# Editing an antibody against an Hsp20 protein

The target is an Hsp20/alpha crystallin family protein from Ammoniphilus, and the sequence shown may be just one domain of it.

Target sequence: MLIHPNESGQSPQIRQGMENDIGPGPYTEYFQRTGPLVDLYETMEEVVVSCEVPGLQKNDDIHIHVTGRHLTLNGIIQRASEDTKDNRYHRTERYFGNFYRTVDLPHKVVEDSAKATYKNGVLEIRMKKTTADQGKKIEVDFH

Starting antibody Fv: VH: QVQLVQSGAEVKKPGSSVKVSCKVSGGSLKDVFINWVRQAPGQGLEWMGRIHMYIGETNYAQKFQGRVTITADESTSTAYMELSSLRSEDTAVYYCARQDAETNTTIWGQGTMVTVSS VL: DIQMTQSPSSLSASVGDRVTITCQASQDIRNLLNWYQHKPGKAPNLLISDATRLQTGVPSRFSGSGSGTHFTFTISSLQPEDIATYYCQHYDFWSPYTFGQGTKLEIK

The site lies mostly on the target's strands, taking in His63, His65, Thr67, His70, Thr72, Asn74, Ile76, Asn98 through Thr102, and Asp104. Helical residues Phe31 through Thr34, Asp60 and Asp61, and loop residues Gly35 and Tyr95 complete it.

All structures and binding outcomes here come from computer prediction, not from measurement. Numbering runs sequentially along each chain, without an antibody numbering scheme. Binder residues are marked heavy-chain or light-chain, and unmarked residues are the target's.

## Tyr100 and the acidic patch

What happens when heavy-chain phenylalanine 33 changes to tyrosine? In the starting design, this CDR-H1 ring rests against the target's Tyr100.

Prediction: The design ranks far lower, and no reliable bound arrangement emerges. Tyrosine adds only a hydroxyl, so the spot may lack room for it, or a partner to make up for the water it sheds.

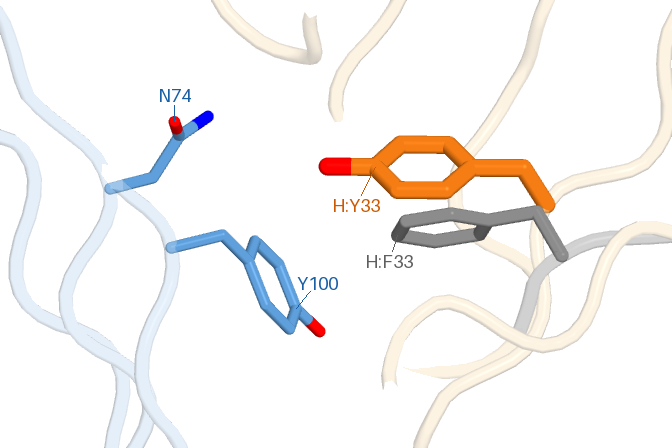
Heavy-chain phenylalanine 33 to tyrosine near Asn74 and Tyr100, with the old side chain gray, the new one orange and target residues blue. The close-ups each come from a single predicted structure, whose polar contacts are dashed; a bond that most other predictions lack is treated as absent in the text.

How does light-chain arginine 30 to glycine fare? This CDR-L1 arginine forms a salt bridge with Asp61, hydrogen bonds to the Asp60 backbone and touches Ile76.

Prediction: Predicted binding is much weaker, with no dependable placement of the antibody. Glycine removes the side chain that meets this acidic patch, and may also loosen the loop.

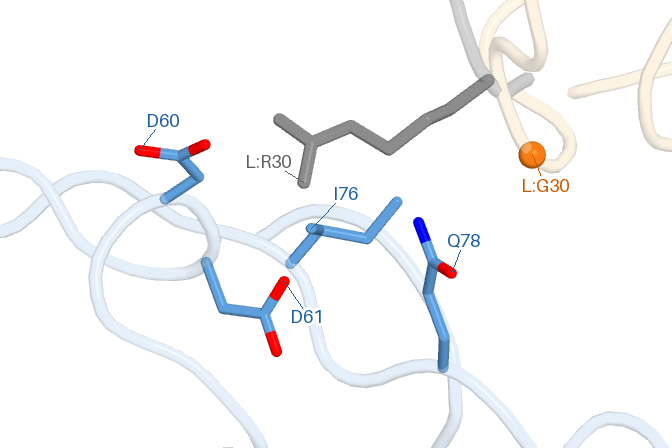
Light-chain arginine 30 to glycine, with Asp60, Asp61 and Ile76.

## Along the strands

What does light-chain aspartate 50 to glutamate do? The CDR-L2 aspartate only grazes Asn98.

Prediction: The ranking is about the same, so the edit is dropped. The longer side chain packs against Asn98, but the antibody shifts. Light-chain Arg30 gains a hydrogen bond to Asn74 while losing Ile76 and the Asp60 backbone, heavy-chain His52 loses its bond to Tyr100, and light-chain Asp28 nears the like-charged Asp60. Gains and losses appear to cancel.

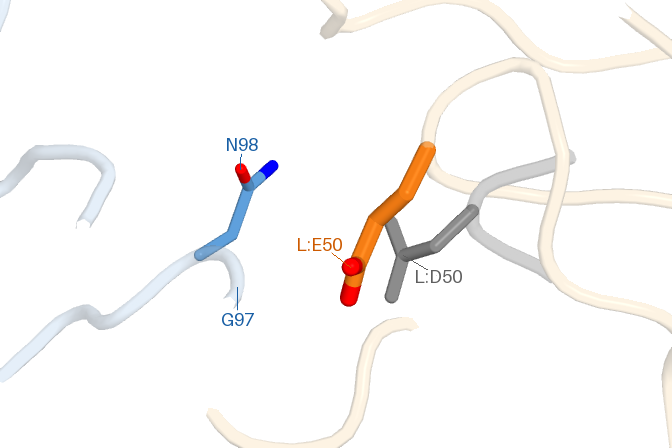
Light-chain aspartate 50 to glutamate, with Gly97 and Asn98.

And the same substitution in CDR-H1, heavy-chain aspartate 31 to glutamate? The aspartate lies along Tyr100, Arg101 and Thr102, hydrogen bonding to the threonine's side chain and backbone.

Prediction: Predicted affinity is essentially unchanged, and the aspartate stays. Glutamate keeps these contacts, although the pose shifts and light-chain Arg30 leaves Ile76. The carboxylate seems to work at either length.

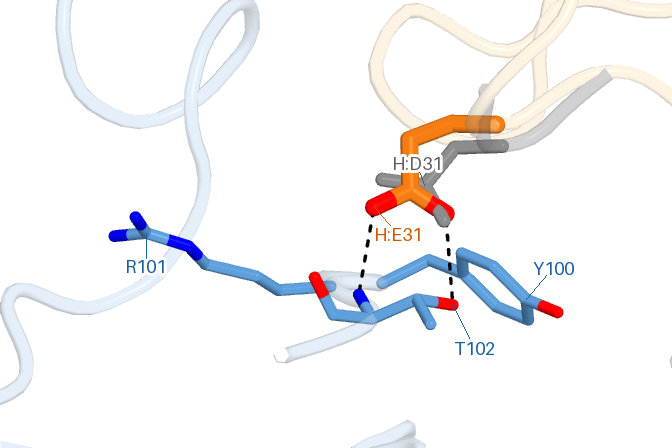
Heavy-chain aspartate 31 to glutamate, with Tyr100, Arg101 and Thr102.

What about light-chain arginine 30 to leucine? This puts a hydrophobic side chain where the arginine meets Asp60, Asp61 and Ile76.

Prediction: The modelled interface deteriorates. Leucine keeps the Ile76 contact but loses the salt bridge and hydrogen bond. In the shifted pose, heavy-chain Lys30 bonds to the Thr102 backbone and heavy-chain Ile55 leaves that residue. Retained packing may be why leucine costs less than glycine, while arginine's polar tip probably supplies what both lack.

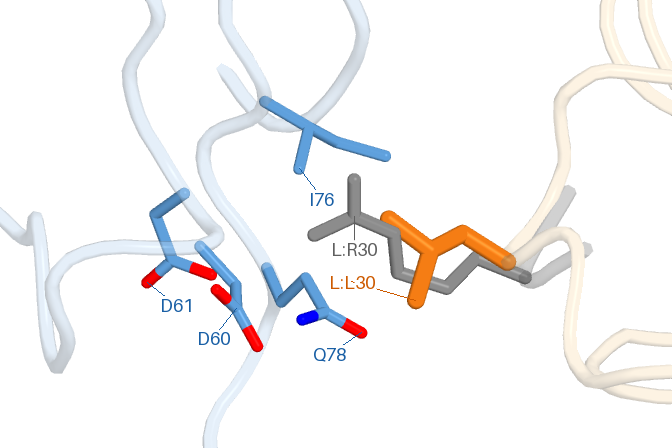
Light-chain arginine 30 to leucine, with Asp60, Asp61 and Ile76.

How does the interface respond to light-chain phenylalanine 93 to methionine? This CDR-L3 ring also sits against Tyr100.

Prediction: This design ranks lower. Methionine still reaches Tyr100, and light-chain Trp94 picks up a hydrogen bond to His63 as the pose moves. A flexible chain probably fits the tyrosine less well than a flat ring does.

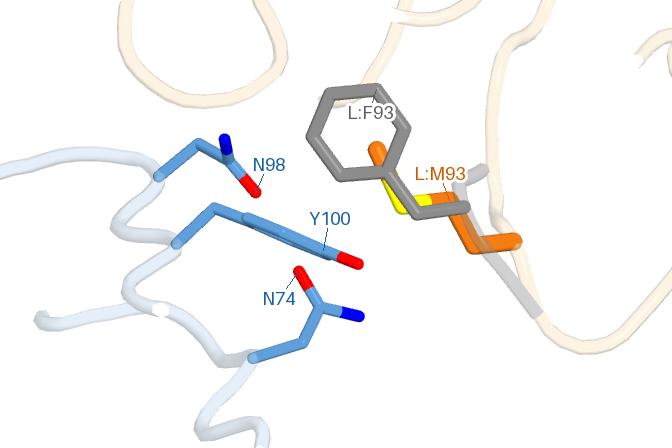
Light-chain phenylalanine 93 to methionine, with Asn74, Asn98 and Tyr100.

What follows from light-chain leucine 32 to isoleucine? The CDR-L1 leucine makes only glancing contact with Asn98.

Prediction: The ranking holds about level, and the starting design remains the best design so far. The pose shifts, but isoleucine is just as marginal a partner for Asn98.

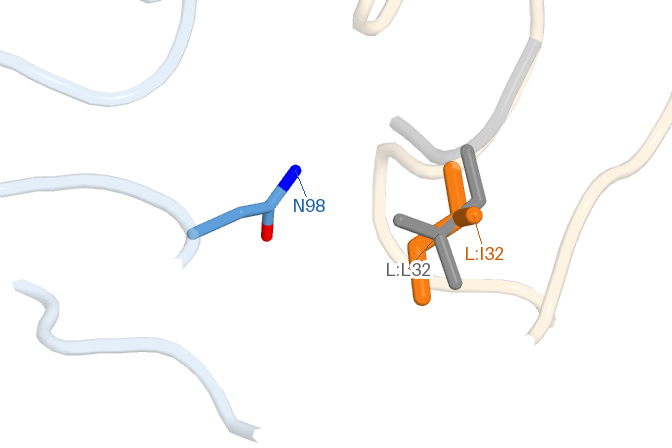
Light-chain leucine 32 to isoleucine, beside Asn98.

## The helix at Gln32 and Arg33

What is the effect of heavy-chain threonine 103 to arginine? This CDR-H3 threonine just brushes Gln32.

Prediction: Predicted affinity is higher. This becomes the best design so far, and the edit is carried forward. The arginine only skims Gln32 and the like-charged Arg33, so its own contacts do not explain the gain. The accompanying shift may contribute: heavy-chain Lys30 gains a hydrogen bond to the Thr102 backbone, though light-chain Arg30 comes off Ile76.

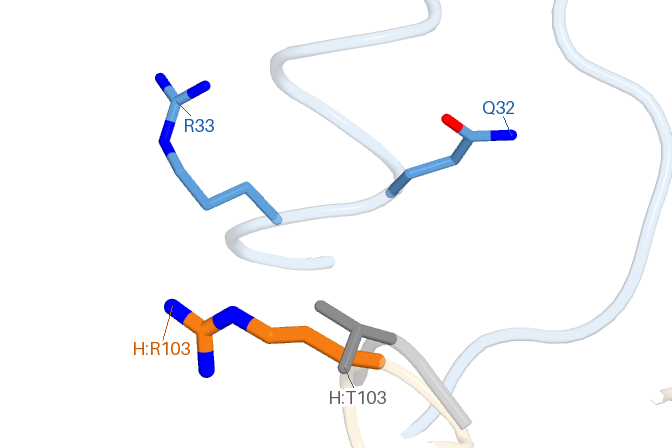
Heavy-chain threonine 103 to arginine, with Gln32 and Arg33.

## The aromatic cluster and its polar neighbors

With heavy-chain Arg103 in place, how does heavy-chain phenylalanine 33 to tyrosine fare? The phenylalanine still packs against Tyr100.

Prediction: Predicted binding is again far weaker, and the complex cannot be modelled with confidence. Seeing this in both backgrounds strengthens the inference that the hydroxyl fits poorly.

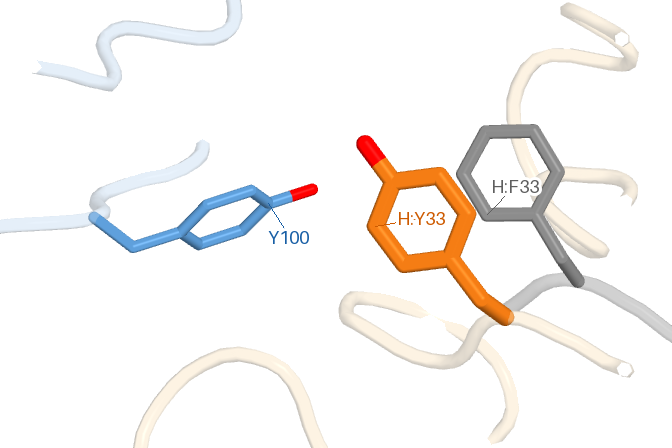
Heavy-chain phenylalanine 33 to tyrosine, beside Tyr100.

What if heavy-chain aspartate 31 changes to tryptophan? The aspartate still runs along Tyr100 and Arg101 and hydrogen bonds to Thr102.

Prediction: The design ranks much lower and finds no convincing binding mode. Unlike glutamate, tryptophan cannot reproduce the carboxylate's hydrogen bonds, and its bulk probably crowds the strand.

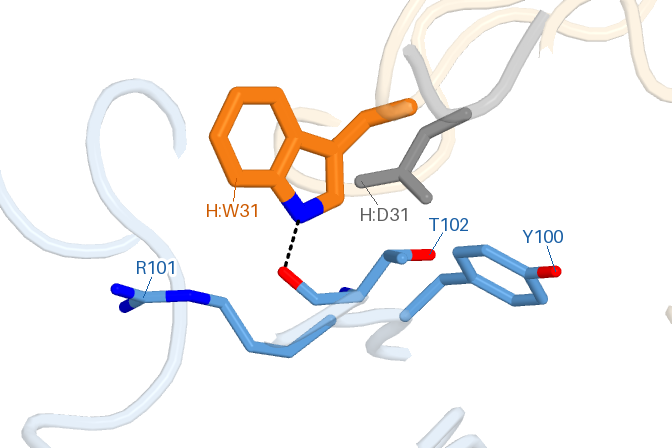
Heavy-chain aspartate 31 to tryptophan, with Tyr100, Arg101 and Thr102.

What does heavy-chain glutamate 57 to glutamine change? This CDR-H2 glutamate hydrogen bonds to His65 and Thr67 and packs against the histidine.

Prediction: The modelled interface deteriorates sharply. Glutamine holds no lasting target contact, the pose moves, and heavy-chain Lys30 loses its bond to the Thr102 backbone. The side chains are similar in size, which suggests that the charge, or having both oxygens as acceptors, matters here.

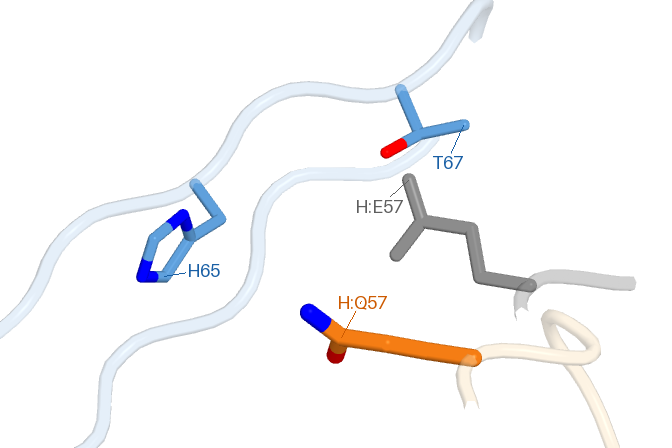
Heavy-chain glutamate 57 to glutamine, with His65 and Thr67.

How about light-chain phenylalanine 93 to histidine? This swaps the ring lying against Tyr100 for another aromatic ring.

Prediction: Predicted affinity is far lower, with no trustworthy pose. Histidine is smaller and more polar, and it costs more than methionine did earlier. The position seems to need hydrophobic surface first, and a flat shape second.

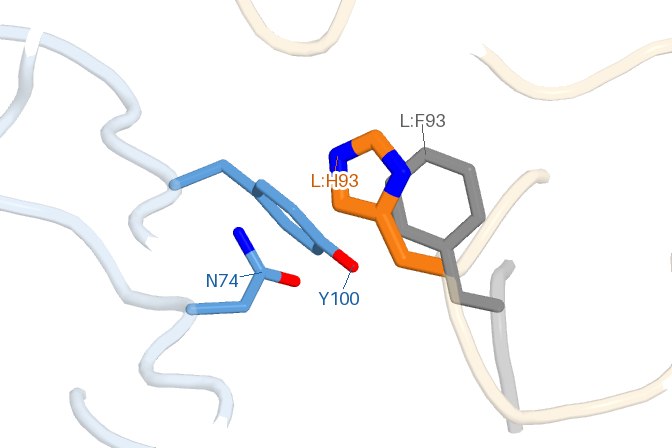
Light-chain phenylalanine 93 to histidine, with Asn74 and Tyr100.

What comes of heavy-chain phenylalanine 33 to leucine? Here an aliphatic side chain replaces the ring that contacts Tyr100.

Prediction: It ranks lower, though by less than tyrosine. Leucine makes no consistent contact with the target. Heavy-chain Arg103 settles against Arg33, while heavy-chain Lys30 loses its Thr102 backbone bond. Leucine is probably too short, whereas phenylalanine spans the gap without a polar tip.

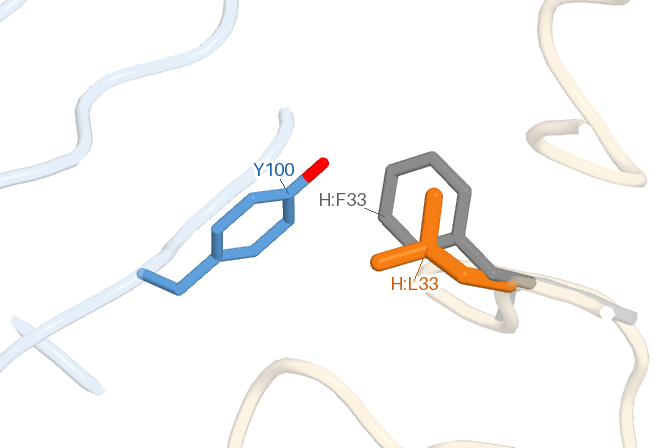
Heavy-chain phenylalanine 33 to leucine, beside Tyr100.

## Around Asn98

How does light-chain leucine 32 to isoleucine behave alongside heavy-chain Arg103? The leucine is still only faintly in touch with Asn98.

Prediction: This time the design ranks far lower. Isoleucine also just grazes Asn98, and the shifted pose returns light-chain Arg30 to Ile76. These contacts do not explain the drop. An edit that is neutral in one background need not be neutral in another.

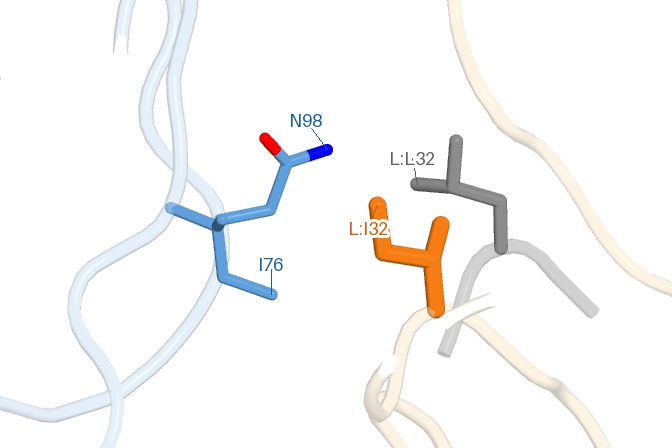
Light-chain leucine 32 to isoleucine, with Ile76 and Asn98.

What happens next door, with light-chain asparagine 31 to serine? In the best design so far, the asparagine hydrogen bonds to Asn98.

Prediction: Predicted binding is weaker. Serine loses that bond and only brushes Ile76, which light-chain Arg30 now packs against. The shorter side chain likely cannot reach Asn98.

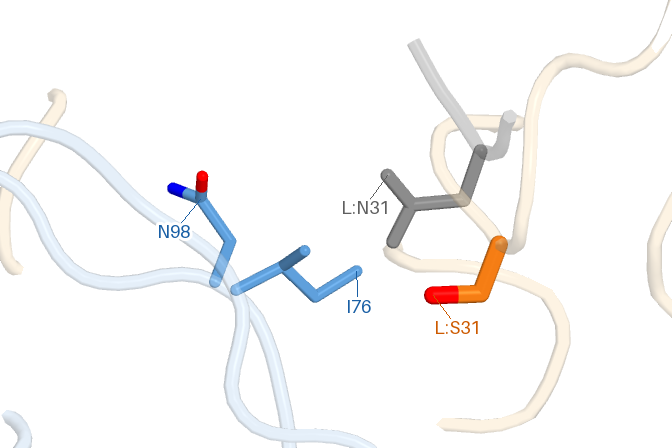
Light-chain asparagine 31 to serine, with Ile76 and Asn98.

## Between the helix and the strand

What results from heavy-chain glutamate 102 to glutamine? This CDR-H3 glutamate makes only light contact with Gln32, Arg33, Thr34, Tyr100 and Arg101.

Prediction: The modelled interface improves, and the edit is kept. Glutamine hydrogen bonds to the backbones of Phe31, Gln32 and Tyr100 and packs against Thr34, Gly35 and Phe99. Heavy-chain Arg103 now lies against Arg33, and light-chain Asp50 and Tyr91 gain hydrogen bonds to Asn98. An amide can both donate and accept hydrogen bonds, so it probably suits these backbone groups better than a carboxylate, and it is easier to bury.

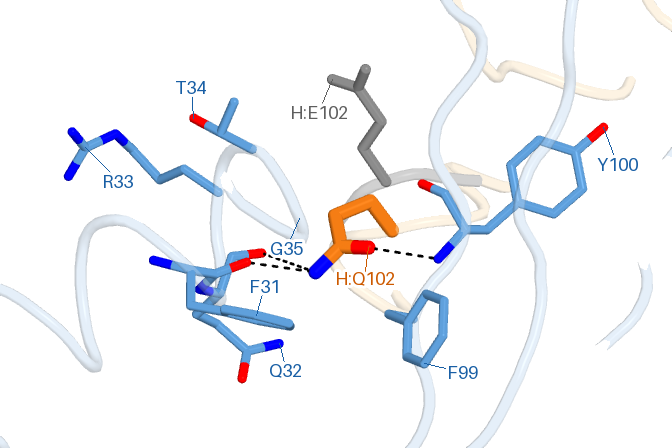
Heavy-chain glutamate 102 to glutamine, with Phe31 through Gly35, Phe99 and Tyr100.

## What this target wants

The best design overall carries heavy-chain threonine 103 to arginine and heavy-chain glutamate 102 to glutamine. It ranks far higher than the start, although confidence in its predicted interface is only moderate.

Final antibody Fv: VH: QVQLVQSGAEVKKPGSSVKVSCKVSGGSLKDVFINWVRQAPGQGLEWMGRIHMYIGETNYAQKFQGRVTITADESTSTAYMELSSLRSEDTAVYYCARQDAQRNTTIWGQGTMVTVSS VL: DIQMTQSPSSLSASVGDRVTITCQASQDIRNLLNWYQHKPGKAPNLLISDATRLQTGVPSRFSGSGSGTHFTFTISSLQPEDIATYYCQHYDFWSPYTFGQGTKLEIK

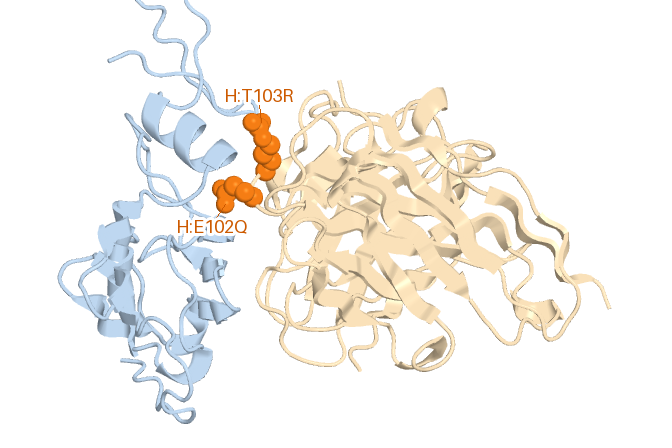
The final complex, with the target pale blue, the binder pale orange and the side chains that differ from the start as orange spheres.

The predictions favor hydrophobic rings around Tyr100, with phenylalanine at both heavy-chain 33 and light-chain 93. They favor carboxylates at heavy-chain 31, facing Thr102, and heavy-chain 57, facing His65 and Thr67. Heavy-chain 102 does better with an amide that links the target's helix and strand backbones, and heavy-chain 103 with arginine, for reasons that remain unclear. Light-chain 30 prefers arginine at the acidic patch, although only its Asp60 backbone bond persists in the final model, and light-chain 31 prefers asparagine to serine.

Heavy-chain Lys30 and Tyr54 at Asp104, and light-chain Trp94 across His63, His65, Thr72 and Asn74, also carry the modelled interface, but no edit tests them.

The predictions disfavor polar rings or aliphatic substitutes beside Tyr100, tryptophan's bulk at heavy-chain 31, isoleucine at light-chain 32 once heavy-chain Arg103 is present, and removing a charge that has good partners. Glutamate to glutamine is costly at heavy-chain 57 and helpful at heavy-chain 102, so the favored side chain depends on the target groups it faces.